User: Which surface of the target, a bacterial DUF5615 domain-containing protein, does this nanobody cover?

Target: MSAMRFLLDENVDVLYHTQLLEREPTIVAWMVGTPGAPPKGTLDPTILVWCERNSFILVTNNRHSMPAHLQDHLAQGQHIPGIFILNAKMSVGETIEELLLIWGASHEQEYRDNIWFLPVSS

Starting nanobody: EVKLVESGGGLVQPGGSLRLSCAASGFTFSIFLMGWYRQTPGKQRDLVADIDSDGSTDYGDSVKGRFTISRDNTKNTVYLQMNSLKPEDTAVYYCAAYDYRENRNYYWGQGTQVTVSS

This is the structural model for those sequences.
């Protein structure tokens, strides 16, 4: 049983969250802005700190500024379980299949402190 | 040791052009994602442009149509051609390299200043 937990950034289409849970009801996948998760409008550096404290992998489409945010986060001696960057060329279905494969096949620490552009599988 | 060295920054008038270069060493250049980021004081570093190993490019919205990224794998160099420069383009420009295969790390240059001012 995978212990991976995903936090979907507020700009990720809600369909990703819905389809993940429909396909795998036991997955822990939260969206920014829902109870227990960071509220909408939370800045990316704060999101990274939250993910570290709560052991969530961040799923986002923000490839433009996230590399710099991660650099700053790590330079402060902080960590994160991982960051997945969505690929606009992948369908929702392909993306869900990839996330479920990662969730089912991977160890919790495999993606630590790095950005991973989807797909991570060959 | 991965090394990225930017050059080509300077002072230019609005509407002018500059070409930035980033000379790379210490890795297999042809298989890396190469890019340019910029940072103004008090703000975060944001993507200007990147170019993947297959030649695919991506641009920040504010520079589309004005800036062109290119790479020369025989010279291990990535370029940023900046046209129609505006005062808003004033920033430190950083070269970046990302390894998809081994380390999944970003590597950063020291930056070069671009100033657009009358």
């Amino acid at each position: 049983m995978s212990a991976m937990r995903f936090l979907l950034d507020e700009n990720v289409d809600v369909l990703y969250h819905t389809q993940l849970l429909e396909r795998e009801p036991t997955i822990v996948a939260w969206m920014v802005g829902t109870p227990g998760a960071p509220p909408k409008g939370t800045l990316d550096p704060t999101i990274l700190v939250w993910c570290e404290r709560n052991s969530f992998i961040l799923v986002t489409n923000n490839r433009h500024s996230m590399p710099a945010h991660l650099q700053d986060h790590l330079a402060q001696g902080q960590h994160i379980p991982g960051i997945f960057i969505l690929n606009a060329k992948m369908s929702v279905g392909e993306t869900i299949e990839e996330l479920l494969l990662i969730w089912g096949a991977s160890h919790e620490q495999e993606y630590r402190d790095n950005i991973w552009f989807l797909p991570v599988s060959s | 040791e991965v090394k990225l060295v930017e050059s080509g920054g300077g002072l230019v008038q609005p509407g002018g052009s500059l070409r930035l270069s980033c000379a790379a060493s210490g890795f297999t250049f042809s298989i890396f994602l190469m890019g340019w980021y910029r940072q103004t004081p008090g703000k975060q570093r944001d993507l200007v442009a990147d170019i993947d190993s297959d030649g695919s490019t991506d641009y920040g919205d504010s520079v589309k149509g004005r800036f062109t990224i290119s790479r020369d794998n025989t010279k291990n160099t990535v370029y940023l051609q900046m046209n129609s420069l505006k005062p808003e383009d004033t920033a430190v420009y950083y070269c970046a390299a990302y390894d998809y295969r081994e380390n999944r790390n970003y590597y950063w240059g020291q930056g070069t200043q671009v100033t657009v001012s009358s």

Reply: It covers a target loop bearing R63 and H64, a helical stretch from P67 to Q71, and a strand from N114 to F117. The binder's CDR2 meets the loop, its framework the loop and helix, and its CDR3 mainly the strand. Numbering is sequential along each chain. All structures and outcomes here are computed, not measured.

User: Where does the binder's D99S variant land relative to the start?

Reply: Above it in the predictions, becoming the running best. Neither side chain at this CDR3 position holds a contact, but binder R104 and N105 gain hydrogen bonds to the backbone of target I115 and D113, respectively. Serine may help the loop settle against the strand.

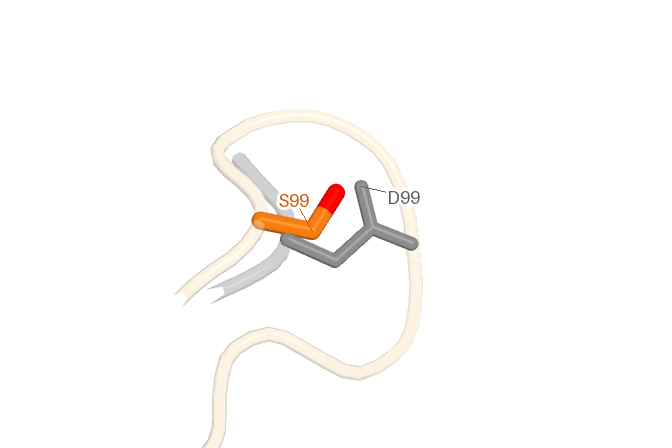
D99S, with the old side chain gray and the new orange; target residues, blue in close-ups, are too distant to appear. Dashes in these pictures mark polar contacts in a single prediction; the text goes by what most predictions agree on, which may be fewer bonds.

User: Which way does Y100R shift affinity?

Reply: Downward, by prediction, so tyrosine stays. Its ring in CDR3 rests against target F117, which arginine only grazes, and binder R104 loses its backbone bond to target I115.

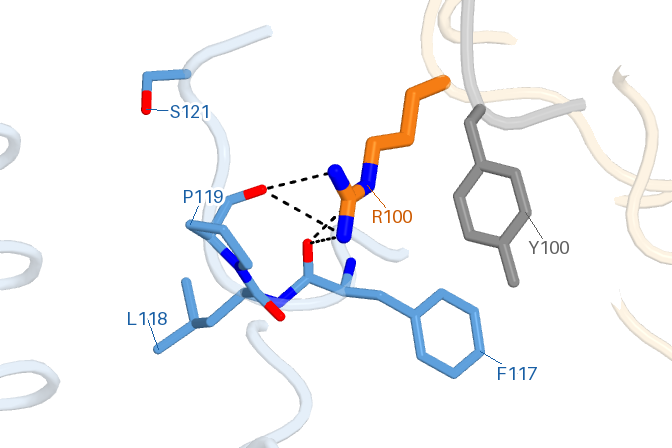
Y100R beside target F117, L118, P119 and S121.

User: Does D50Y+N103M+R104K disrupt or promote association?

Reply: Predicted association is severely disrupted, and the set is dropped. Binder D50 normally forms a salt bridge with target R63, while R104 lies along target N114 and W116. The variant cannot be placed reliably, and no single substitution can be blamed.

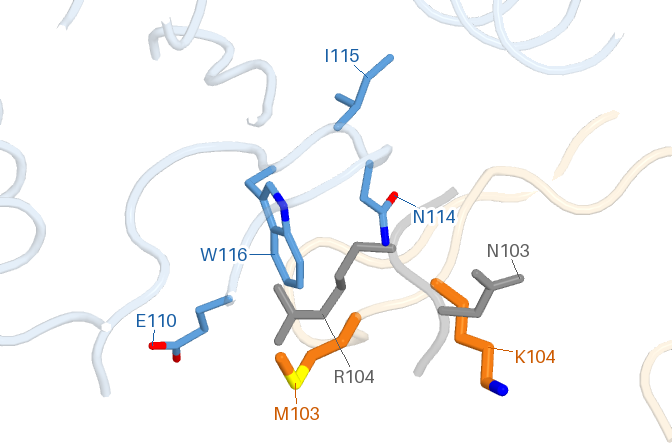
R104K and N103M near target E110, N114, I115 and W116.

User: Any binding penalty or bonus from L33Y+N105M+Y106E?

Reply: A large predicted penalty, with no dependable pose. In the running best, which stands, L33 of CDR1 touches target F117, and Y106 of CDR3 touches target P67 and I115. Glutamate may suit that nonpolar patch poorly, though this step doesn't isolate it.

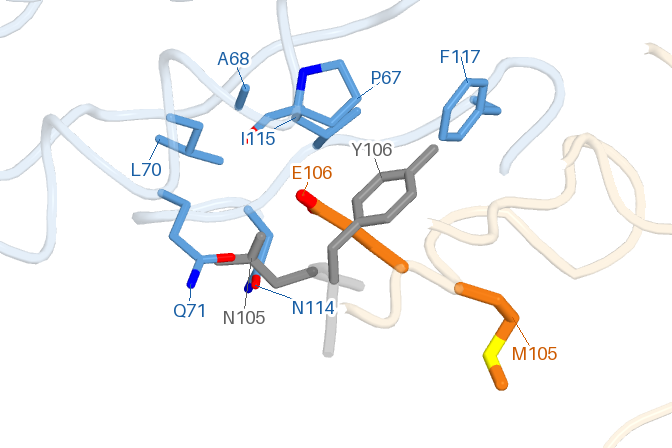
Y106E and N105M near target P67, Q71, N114, I115 and F117.

User: Rate Y106F: helps, hurts, or neutral?

Reply: It hurts predicted binding badly and is set aside. Only a hydroxyl goes, yet the binder's placement becomes uncertain. Tyrosine's packing against target P67 and I115 doesn't explain why.

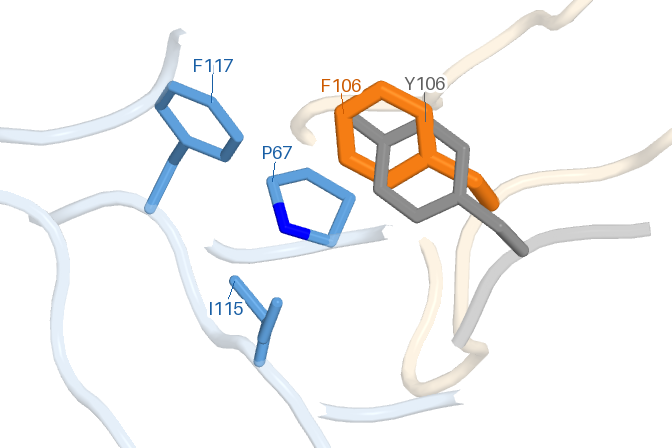
Y106F with target P67, I115 and F117.

User: Where does R104Y land relative to the running best?

Reply: Far below it, as modelled, with no trustworthy pose. This CDR3 arginine stretches over target N114 and W116 while its backbone pairs with target I115. A rigid ring may be unable to follow that path.

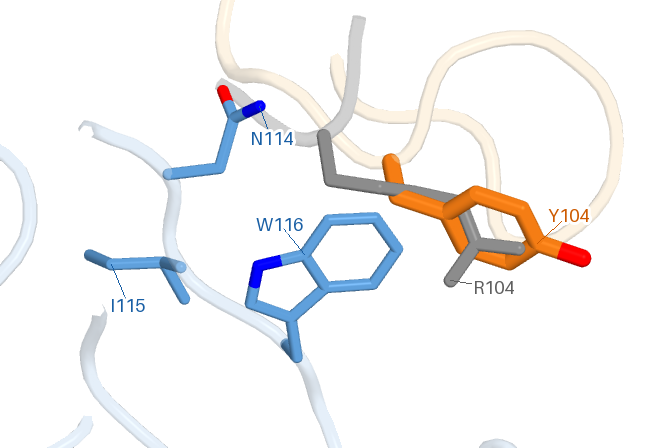
R104Y with target N114, I115 and W116.

User: Predict how D50Q shifts affinity.

Reply: Sharply downward is the expectation, so aspartate stays. Its salt bridge from CDR2 to target R63 gives way to a glancing contact, suggesting that a neutral amide cannot replace the negative charge.

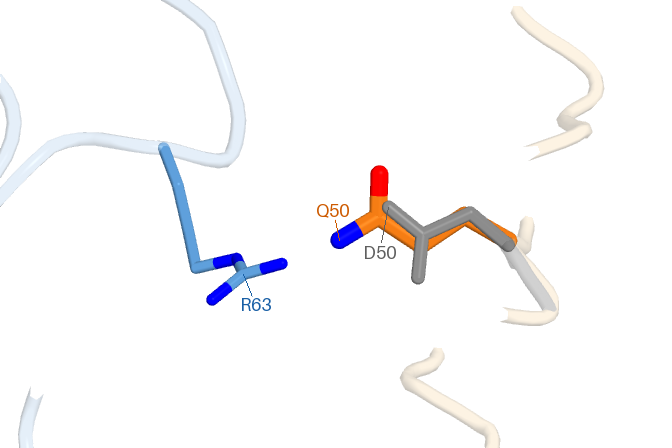
D50Q with target R63.

User: What does R104I do to association?

Reply: It strongly disrupts modelled association and is discarded. No credible pose replaces arginine's contacts with the target strand. A short, branched side chain may lack the necessary reach and polarity.

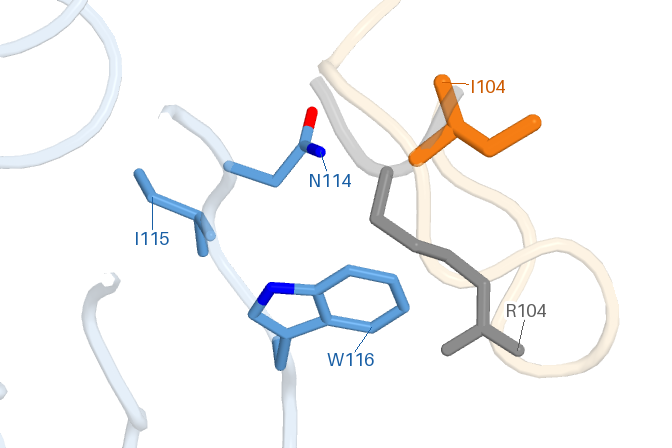
R104I beside target N114, I115 and W116.

User: Is there a penalty or a bonus for L33Y+D50E+R104F?

Reply: A heavy computed penalty, so none is kept. The original residues meet target F117, R63 and the N114 to W116 stretch, respectively, and the variant has no clear placement. Glutamate preserves the charge, but whether it would serve alone is unknown.

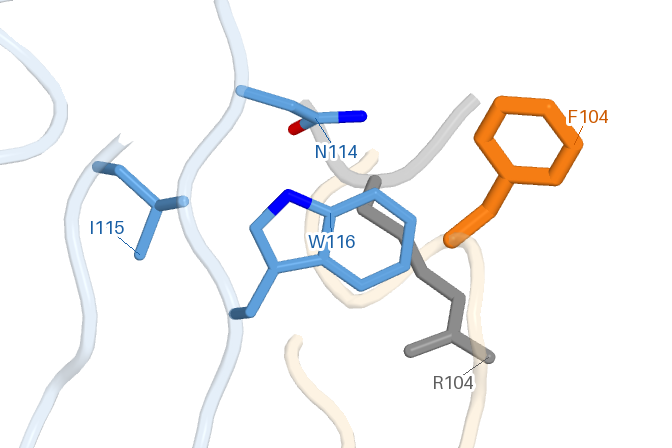
R104F beside target N114, I115 and W116.

User: Does D58P+Y59F+R104S help, hurt, or neither?

Reply: It is predicted to hurt greatly, leaving the pose unresolved and the running best unchanged. Binder D58 in CDR2 makes a salt bridge to target R63 and a hydrogen bond to target H64, which binder Y59 only brushes. Proline's side chain can make neither bond, though losing R104 may also matter.

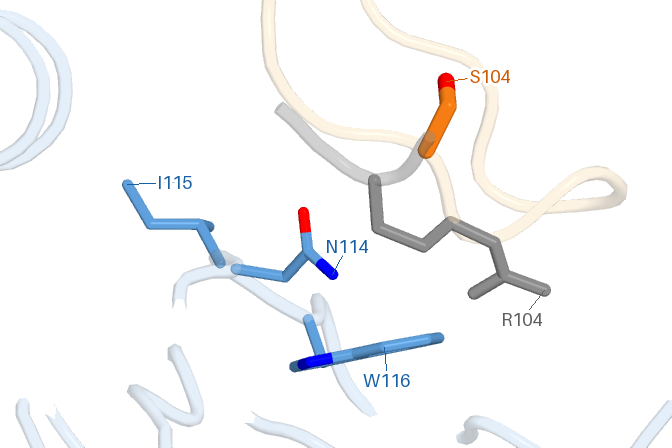
R104S near target N114, I115 and W116.

User: Where does R104Q land?

Reply: Far below the running best in the predictions. Glutamine still touches target W116 but loses the bonds to target N114 and I115. Binder Y98 also lets go of target I115, and binder N105 of target D113. Arginine, which stays, seems to steady the surrounding loop.

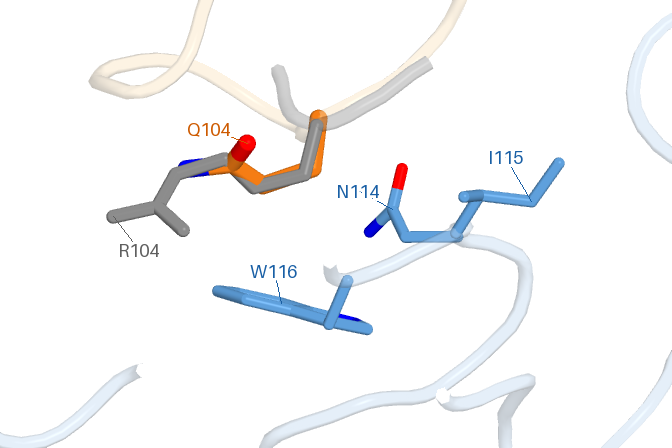
R104Q near target N114, I115 and W116.

User: In which direction does Y59Q+Y98L+R104I move affinity?

Reply: Predicted affinity drops steeply, and the set is rejected. Binder Y98 in CDR3 contacts target I115 and F117, whereas the variant has no reliable pose. R104I already fares very poorly alone, so this says little about the other two.

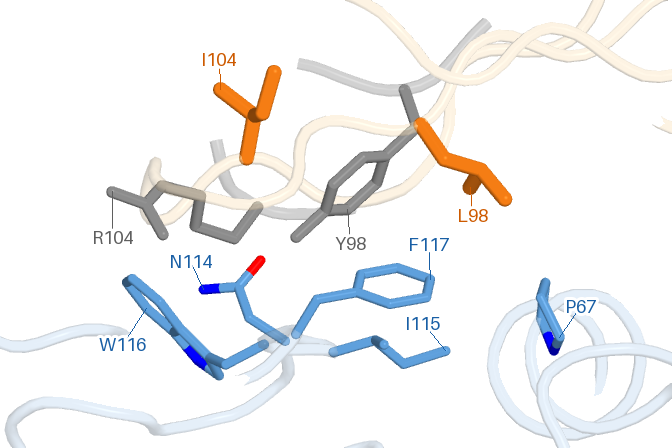
R104I and Y98L with target P67 and N114 through F117.

User: Does F32Q+N103Q+Y106F disrupt or promote association?

Reply: Predicted association is promoted, making this the running best. Binder F106 keeps target P67 and I115 and adds F117. Like their predecessors, binder Q32 in CDR1 has no stable contact and Q103 in CDR3 only skims target N114.

Elsewhere, binder D52 gains a salt bridge and S56 a hydrogen bond to target K89. Binder Y98 trades target I115 for W116, and binder R104 stops resting on target N114. Since Y106F alone fares badly, one or both companions probably help the interface rearrange.

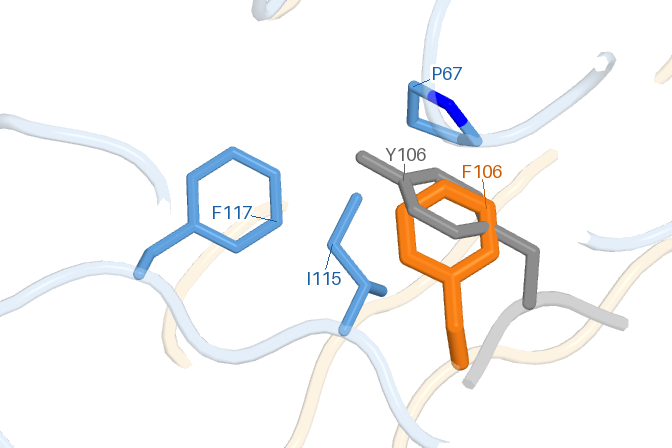
Y106F beside target P67, I115 and F117.

User: Any penalty or bonus from Y100R on this background?

Reply: A predicted bonus, and it is carried forward. Binder Y100 now lies against target W116 and V120 instead of F117. Arginine keeps that packing and adds a hydrogen bond to the backbone of target P119. The changed surroundings plausibly explain the reversal.

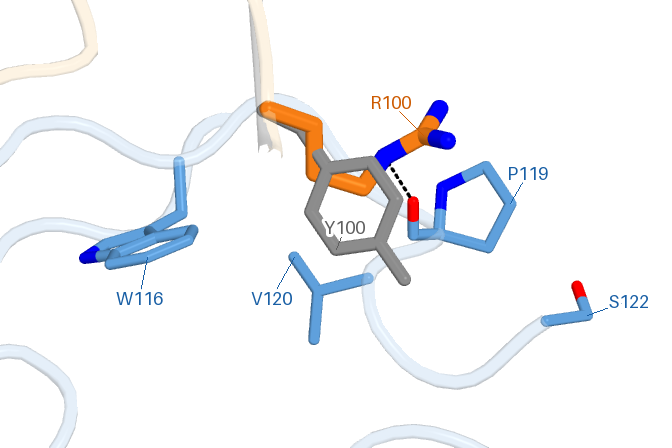
Y100R beside target W116, P119, V120 and S122.

User: How would you rate R104L+N105W+F106V?

Reply: It hurts severely in the predictions and is dropped, with no convincing pose. Binder R104 and N105 hydrogen-bond along target D113 to I115, while binder F106 covers the nonpolar patch. Losing polar groups, losing the ring, or both could be responsible.

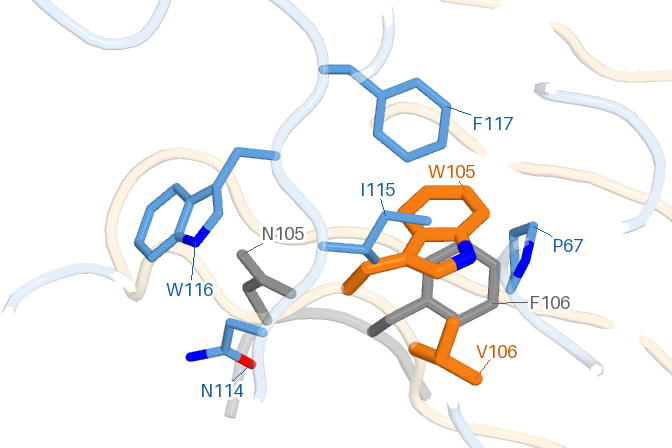
N105W and F106V, laid onto the earlier design's pose, with target P67 and N114 through F117.

User: Where does Y98F+Q103N+F106Y land?

Reply: Far below the running best, as computed, so it isn't kept. Binder positions 103 and 106 retain their contacts. Binder F98 still touches target F117 but loses the hydrogen bond to its backbone and the contact with target W116, while binder R45 loses its bond to target Q71. The missing hydroxyl at 98 is a plausible cause, but is not isolated.

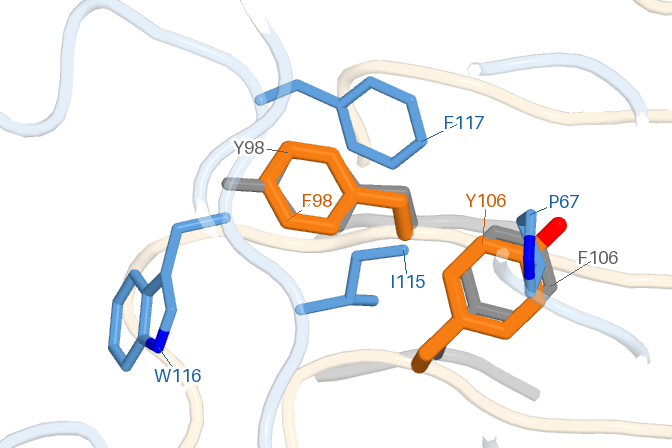
F106Y and Y98F with target P67, I115, W116 and F117.

User: Which way does L33V+Y98I+R104Q shift affinity?

Reply: Far downward, by prediction, with no settled pose, and it is discarded. Binder L33 and Y98 both meet target F117, and binder R104 bonds to the backbone of target D113. Shorter replacements may not reach, though their effects can't be separated.

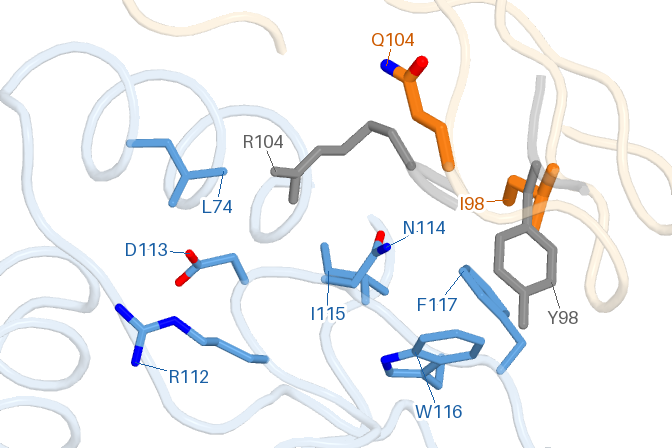
Y98I and R104Q with target L74 and R112 through F117.

User: Which design comes out best, and what does this target want?

Reply: The best carries F32Q+D99S+Y100R+N103Q+Y106F. It is predicted to bind far better than the start, with a confidently modelled interface.

Final nanobody: EVKLVESGGGLVQPGGSLRLSCAASGFTFSIQLMGWYRQTPGKQRDLVADIDSDGSTDYGDSVKGRFTISRDNTKNTVYLQMNSLKPEDTAVYYCAAYSRREQRNFYWGQGTQVTVSS

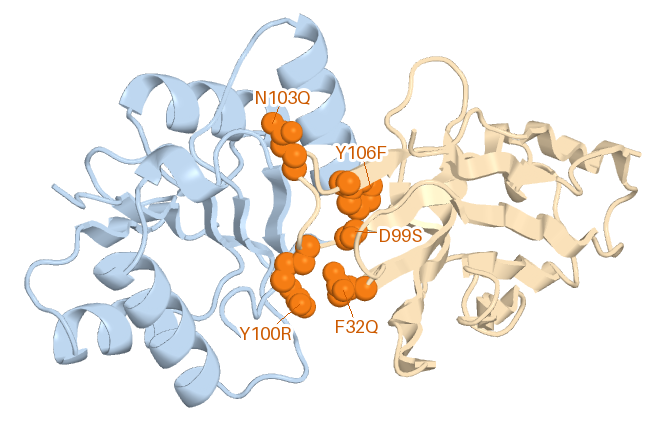
The final complex, target pale blue and binder pale orange, with side chains that differ from the start as orange spheres.

The predictions favor aspartates at binder positions 50 and 58 facing target R63, with the direct evidence at 50. The binder's framework residues Y37, Q44, R45, L47 and W108, never varied, cover the target from H64 to Q71.

Along the target strand, they favor nonpolar packing around F117 from binder L33, Y98 and F106, with Y98 also supplying a hydrogen bond. Polar binder residues R100, Q103, R104 and N105 add hydrogen bonds, largely involving backbone, and S99 appears to help indirectly. Context matters: F106 is favored only alongside Q32 and Q103, and R100 only after those three arrive.

The predictions argue against neutralizing binder D50 or replacing R104. Replacing Y98 or L33 also looks risky, though that evidence comes only from combined substitutions.